# Shaping a nanobody against an archaeal helix-turn-helix protein

The target is an HTH bat-type domain-containing protein from the archaeal family Sulfolobaceae. The site is a helix and a neighboring strand, where hydrophobic side chains lie among polar and charged ones.

Target sequence: MLLYVVIKTPNLLQFPEFIPKKVTVNILDIRVDGEKGKLLLEIRGDETSAKQVCEEPIKVSKYKFICTNYISSELLKILSQYTIMNGALTDDGIFWTLILNGYTELRELLNSLIDITKEVRVLKVVKAEKKDAITARQEQILRIALEAGFFDYPRRIGLKDLAKKLNISPSSLSEIIRRAEKNVITAYFEEREL

Starting nanobody: EVQLVESGGGLVQPGGSLRLSCTASGMFTGILFMGWYRQAPGNQRELAATIYPDGELNYADSVKGRFTISRDKNTVYLQMNSLKPEDTAVYYCHLFARGSDGIYLLYWGQGTQVTVSS

Co-folded model of the target and the binder:
Amino acid sequence: MLLYVVIKTPNLLQFPEFIPKKVTVNILDIRVDGEKGKLLLEIRGDETSAKQVCEEPIKVSKYKFICTNYISSELLKILSQYTIMNGALTDDGIFWTLILNGYTELRELLNSLIDITKEVRVLKVVKAEKKDAITARQEQILRIALEAGFFDYPRRIGLKDLAKKLNISPSSLSEIIRRAEKNVITAYFEEREL
Amino acid sequence: EVQLVESGGGLVQPGGSLRLSCTASGMFTGILFMGWYRQAPGNQRELAATIYPDGELNYADSVKGRFTISRDKNTVYLQMNSLKPEDTAVYYCHLFARGSDGIYLLYWGQGTQVTVSS
């Protein structure tokens, strides 16, 4: 059973000490490699501003870019253990949308977050009704692939480049996408045919 | 303000039973989970049992089969059977609930002593 949870934390990442005006930054994925967290970012703004936020942005559309950044943070070490859908950077902190595997995972997350900051606010908890067909990770990967233009014609990002951005092998990414697609397609036709 | 009132602790012989209760009162609009943690002298606080929405339960391995958690509205109960000296601890009620402002917070009770000795 999946839960969608919205949590507000302080901006403990320290990387947005400077955010260009009229730029929106969203965190799509977190991976921890030793001491540093690798952030997969969505940037909405002009290209010059996007390049100030991250290295090697991939242009998805006129005002939308996908890129990576590396930041060391205790918050990222905790959050990397969970599936995030989105981390919206704002002047008032970071709004995290998480996909959790039931209430036990929510309790564990909250206990971990309280150890590093008292300013955690849980704003929303929603039970997903028809999401049991795929795992939280499968849903995250499909969403990232969709946002990065992987399913577009012409394709905006290929399998190899998307896998690099996600810090996984192309074969692992291909397998995850294929399994997730099968499960979603199966659920779609079961609802219609049965 | 949210208050948690615990009761039911005490002294009991090995093999005995106790029933803990914890009632939540104050300004909140919903309970997401309630349960019990325990802390023995010199140890860290550990989960004993939690009850979630839809009746999902979580027990520590050390109490599984001996303890039963249940909830009636704003009151959570812990039925503790076949008590062992190892169950001696302060038992803390915990509550995760939505306040009237729509923000969820974690609350703790003051604790109730359970002592199992011959």

Every structure and binding change here is a computer prediction, not a lab measurement. Residues are numbered sequentially along each chain, without an antibody numbering scheme.

At the start, the nanobody's CDR1 and CDR2 loops meet Y103 and R107 on the target helix, while CDR3 reaches from that helix to the strand around V122. Each candidate is made from, and compared with, the working design, meaning the best so far.

## CDR3 beside the helix

The first candidate, H94->Q/L106->H, is predicted to impair binding and is dropped. In CDR3, H94 only grazes target R107, while binder L106 rests against target I114. The mutant cannot be placed on the target with confidence. Putting a polar ring beside an isoleucine may be costly, but the two mutations' effects cannot be separated.

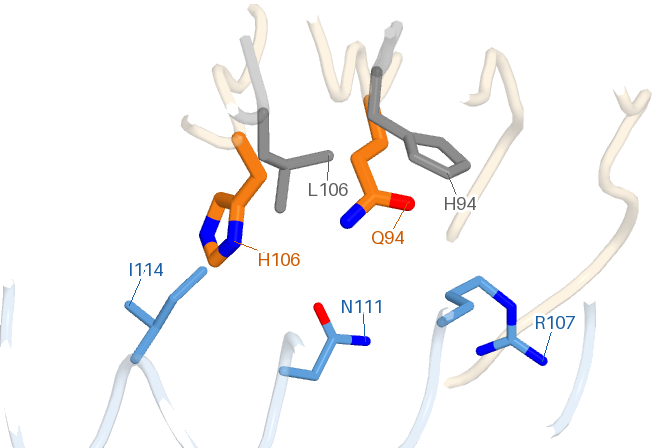
H94->Q/L106->H beside target R107, N111 and I114, with old side chains in gray, new ones in orange and target residues in blue. Only one of the repeated predictions is pictured each time, with dashes for its possible hydrogen bonds; some don't hold up in repeat predictions, and the text doesn't count them.

## CDR1 and CDR2 around target Y103 and R107

L32->K/Y52->W is predicted to impair binding, so the starting design stays. L32 in CDR1 touches target Y103 and V125, and Y52 in CDR2 lies against Y103 while hydrogen bonding to R107. No reliable pose emerges afterward. A charge in a hydrophobic spot, a bulkier ring, or both could be responsible.

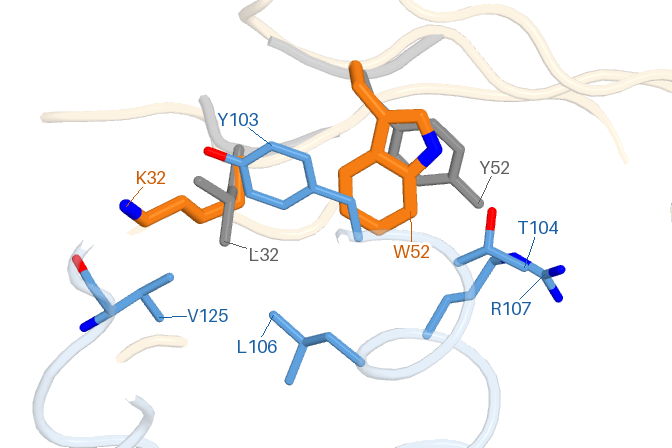
L32->K/Y52->W overlaid on the working design's pose, with target Y103, T104, L106, R107 and V125.

N58->D is predicted to improve binding and joins the working design. This CDR2 asparagine only brushes target T104 and R107, whereas aspartate hydrogen bonds to T104 and forms a salt bridge with R107. Framework Y37 also settles against R107. Since the two side chains are nearly the same shape, the gain probably comes from placing a negative charge beside the arginine.

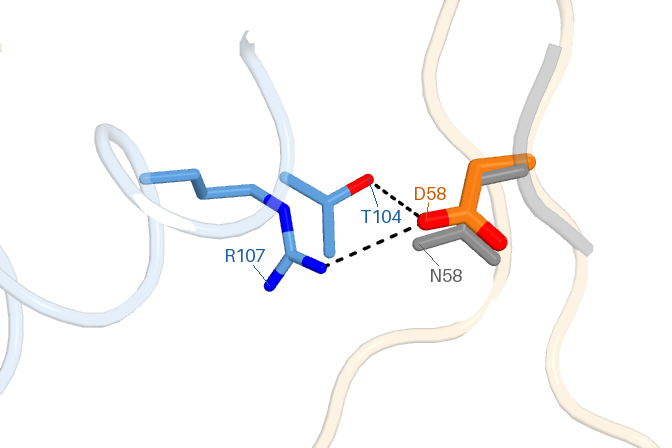
N58->D with target T104 and R107.

On its own, Y52->W is predicted to impair binding severely and is rejected. The tyrosine contacts target Y103 and now hydrogen bonds to both T104 and R107, but tryptophan leaves the complex uncertain. Its larger ring system may simply not fit here.

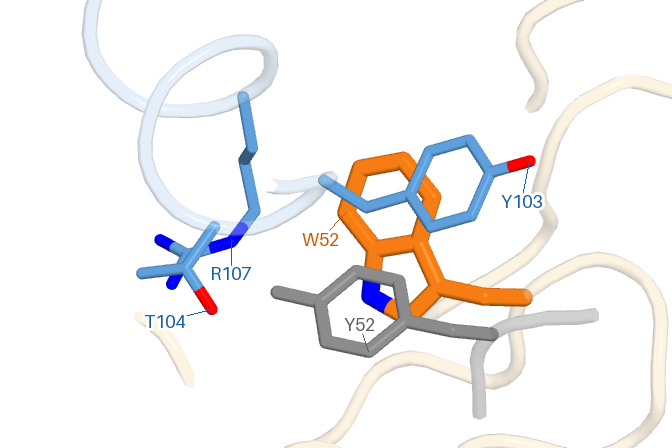
Y52->W with target Y103, T104 and R107.

With Y52->L, predicted binding is about unchanged, and tyrosine stays. Leucine gives up the hydrogen bonds but still nestles against target Y103 and T104. Elsewhere, binder Y37 loses its packing against R107, and binder Y104 its contact with K124. The result suggests that a comfortable fit matters more at position 52 than the hydroxyl does.

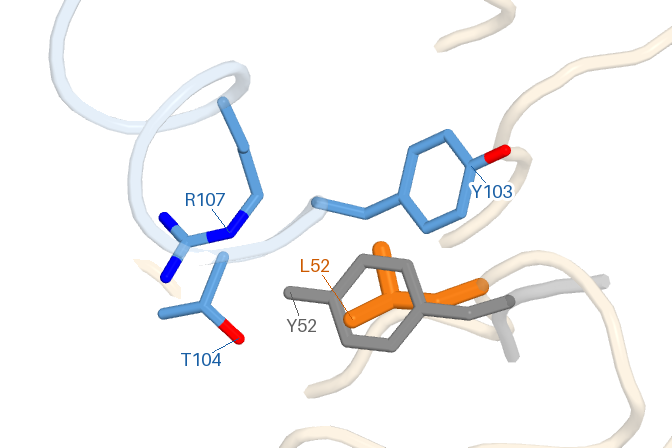
Y52->L with target Y103, T104 and R107.

The pair L32->I/E56->S is predicted to improve binding, and both mutations are carried forward. In the working design L32 leans on target V125, whereas isoleucine meets Y103. Position 56 in CDR2 has no consistent target contact before or after.

The surroundings shift too. Binder F33, D54 and D58 gain packing against target L110, Y103 and T104, respectively. D54 loses its salt bridge to target K127, and binder I103 loses touch with target L123. The loops may sit more snugly on the helix, though neither mutation can take the credit alone.

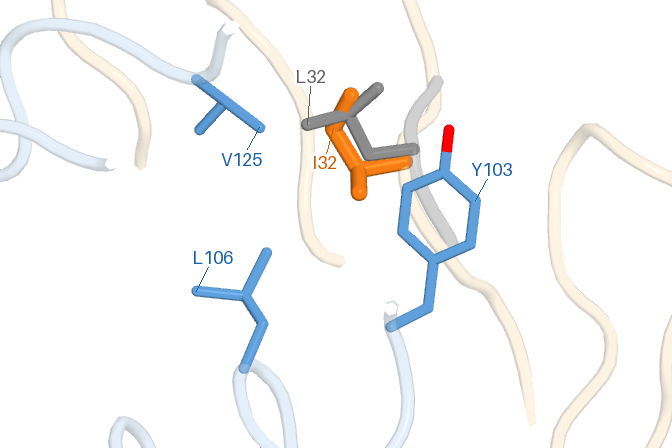
L32->I with target Y103, L106 and V125.

Y52->R is predicted to impair binding sharply and is discarded. Tyrosine's packing on target Y103 and hydrogen bond to R107 give way to an unreliable pose, plausibly because one arginine repels the other. Taken together, the substitutions suggest that position 52 suits an uncharged side chain no bulkier than tyrosine.

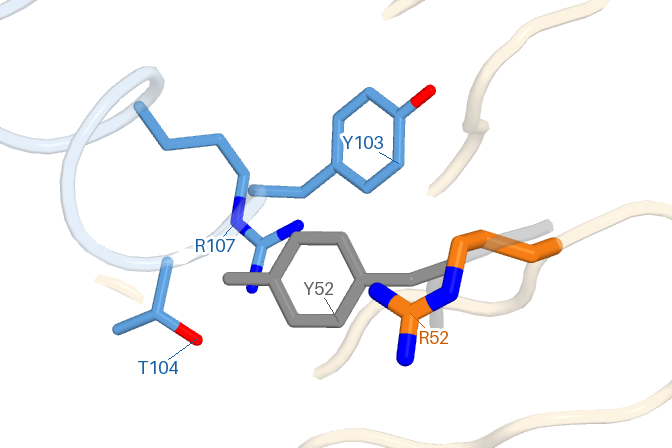
Y52->R with target Y103, T104 and R107.

## Across the helix and strand

For F33->A/Y104->W, the prediction is greatly impaired binding, and neither is kept. F33 in CDR1 covers target R107 and L110. Binder Y104 in CDR3 lies along target V122 through V125, with a backbone-to-backbone hydrogen bond to V122. The mutant has no dependable pose. Alanine could leave a hollow and tryptophan could crowd the strand, but this pair cannot tell us which matters.

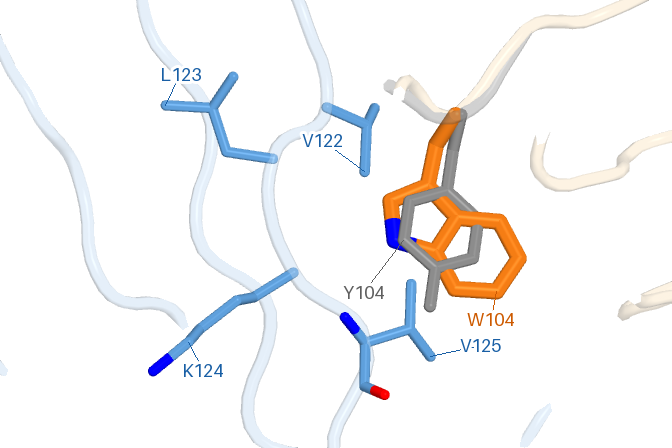
Y104->W overlaid on the working design's pose, with target V122, L123, K124 and V125.

P53->Y/H94->N is predicted to impair binding heavily and is set aside. P53 in CDR2 touches target Y103, and H94 by now rests on target R107. Neither replacement holds a steady contact, although binder Y52 gains packing against T104. Either lost contact might account for the decline.

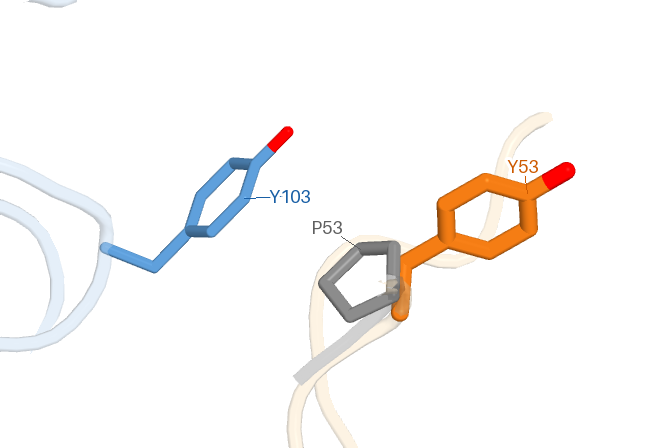
P53->Y with target Y103.

## The patch around target L110

F96->Y is predicted to impair binding strongly, so phenylalanine remains. This CDR3 ring sits among target L106, L110 and V122, spanning helix and strand. Tyrosine adds only a hydroxyl, yet no convincing complex results. A likely reason is that this hydrophobic patch offers the hydroxyl neither room nor a hydrogen bond partner.

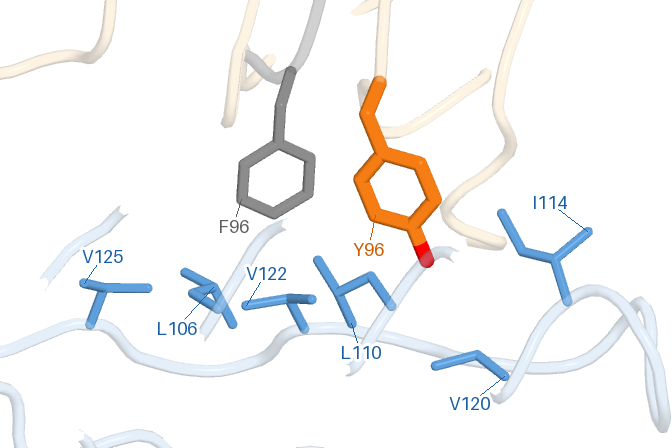
F96->Y with target L106, L110, I114, V120, V122 and V125.

F33->V is predicted to impair binding by a wide margin and is not adopted. Phenylalanine lies against target R107 and L110, while the valine mutant cannot be positioned reliably. Valine is hydrophobic too, so the position appears to need the ring's reach or flat face, which can suit both a leucine and an arginine.

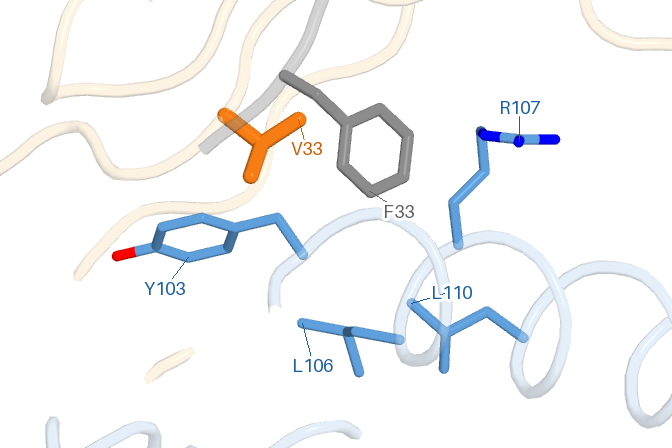
F33->V with target Y103, L106, R107 and L110.

Together, F33->I/F96->K are predicted to impair binding severely, leaving the working design unchanged. Both original rings touch target L110, with F33 also reaching R107 and F96 reaching target L106 and V122. Without them the pose is uncertain. Burying lysine's charge is probably costly, and isoleucine may share valine's shortcomings.

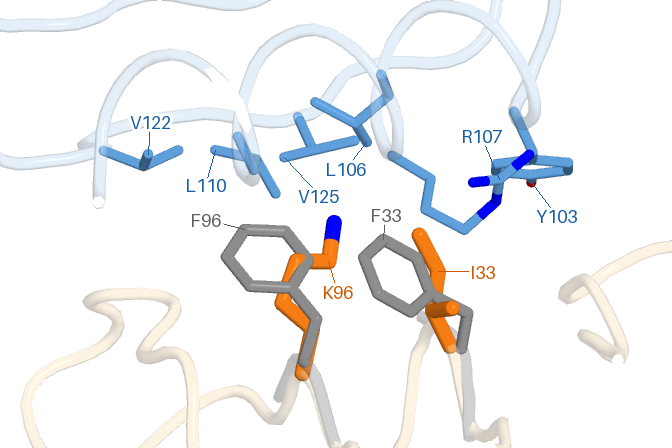
F33->I/F96->K overlaid on the working design's pose, with target Y103, L106, R107, L110, V122 and V125.

The candidate F33->N/L106->R is predicted to impair binding greatly and is dropped. It removes the ring from target R107 and L110, and adds a charge where binder L106 now only skims target N111 and I114. No trustworthy pose remains. Given the valine result, losing the ring could be enough, so arginine's own effect is unknown.

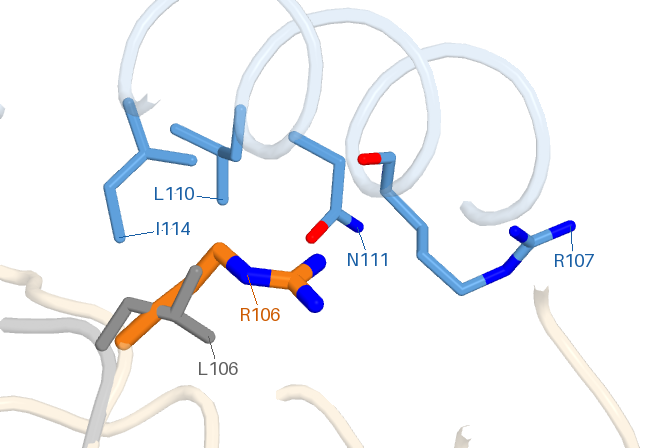
Binder L106->R overlaid on the working design's pose, with target R107, L110, N111 and I114.

F33->Q is predicted to impair binding sharply, and F33 stays. The ring's contacts with target R107 and L110 again give way to an uncertain complex. Glutamine is longer than valine, but a flexible polar chain seems no better a substitute for an aromatic surface.

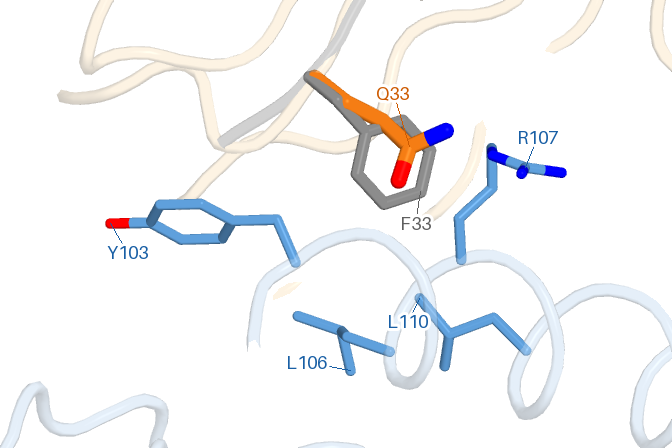
F33->Q with target Y103, L106, R107 and L110.

## CDR2 against target Y103

P53->V is predicted to improve binding and enters the working design. Valine touches target Y103 just as proline does. Elsewhere, binder Y52 gains packing against target T104 and R107, and framework R45 gains a hydrogen bond to target N111 as Y37 loses one. Replacing a rigid proline may let the loop settle differently, but the contact at position 53 does not itself explain the gain.

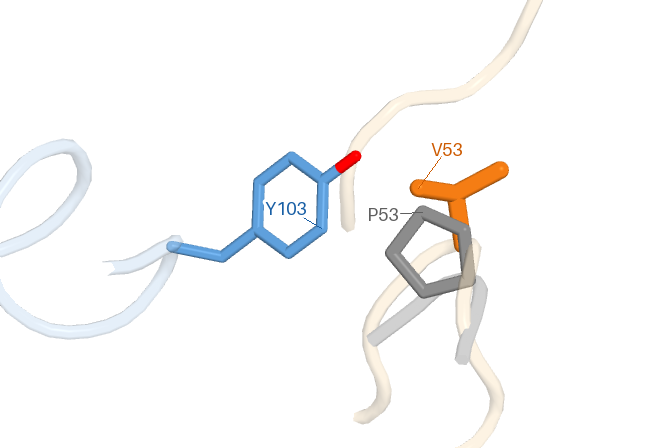
P53->V with target Y103.

## What this target wants from a binder

The best design carries L32->I/P53->V/E56->S/N58->D. It is predicted to bind far better than the start, with moderate confidence in the modelled interface.

Final sequence: EVQLVESGGGLVQPGGSLRLSCTASGMFTGIIFMGWYRQAPGNQRELAATIYVDGSLDYADSVKGRFTISRDKNTVYLQMNSLKPEDTAVYYCHLFARGSDGIYLLYWGQGTQVTVSS

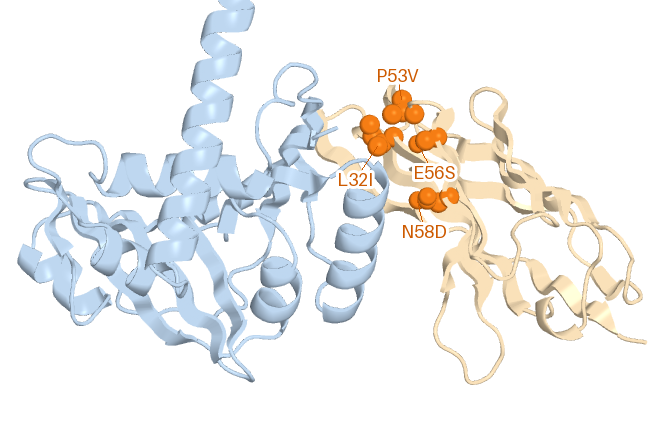
The whole final complex, with the target in pale blue, the binder in pale orange and the side chains changed by L32->I/P53->V/E56->S/N58->D as orange spheres.

The predictions favor phenylalanine at binder positions 33 and 96, covering the hydrophobic patch around target L110. They also favor surrounding target R107, with a salt bridge from D58, hydrogen bonds from Y37 and Y52, and packing from F33 and H94. Beside target Y103, the branched hydrophobic residues I32 and V53 fit well, though I32 is only tested together with S56. Position 52 accepts tyrosine or leucine.

In the final model, binder Y104 pairs with the target strand through its backbone, binder L106 touches target I114, and framework R45 forms a salt bridge with target D115. No single mutation tests these contacts.

The predictions argue against smaller or polar replacements for F33, a hydroxyl on F96, and tryptophan or arginine at position 52. Other unfavorable mutations, including lysine at 32 or 96 and tyrosine at 53, appear only in pairs, so the case against each is less certain.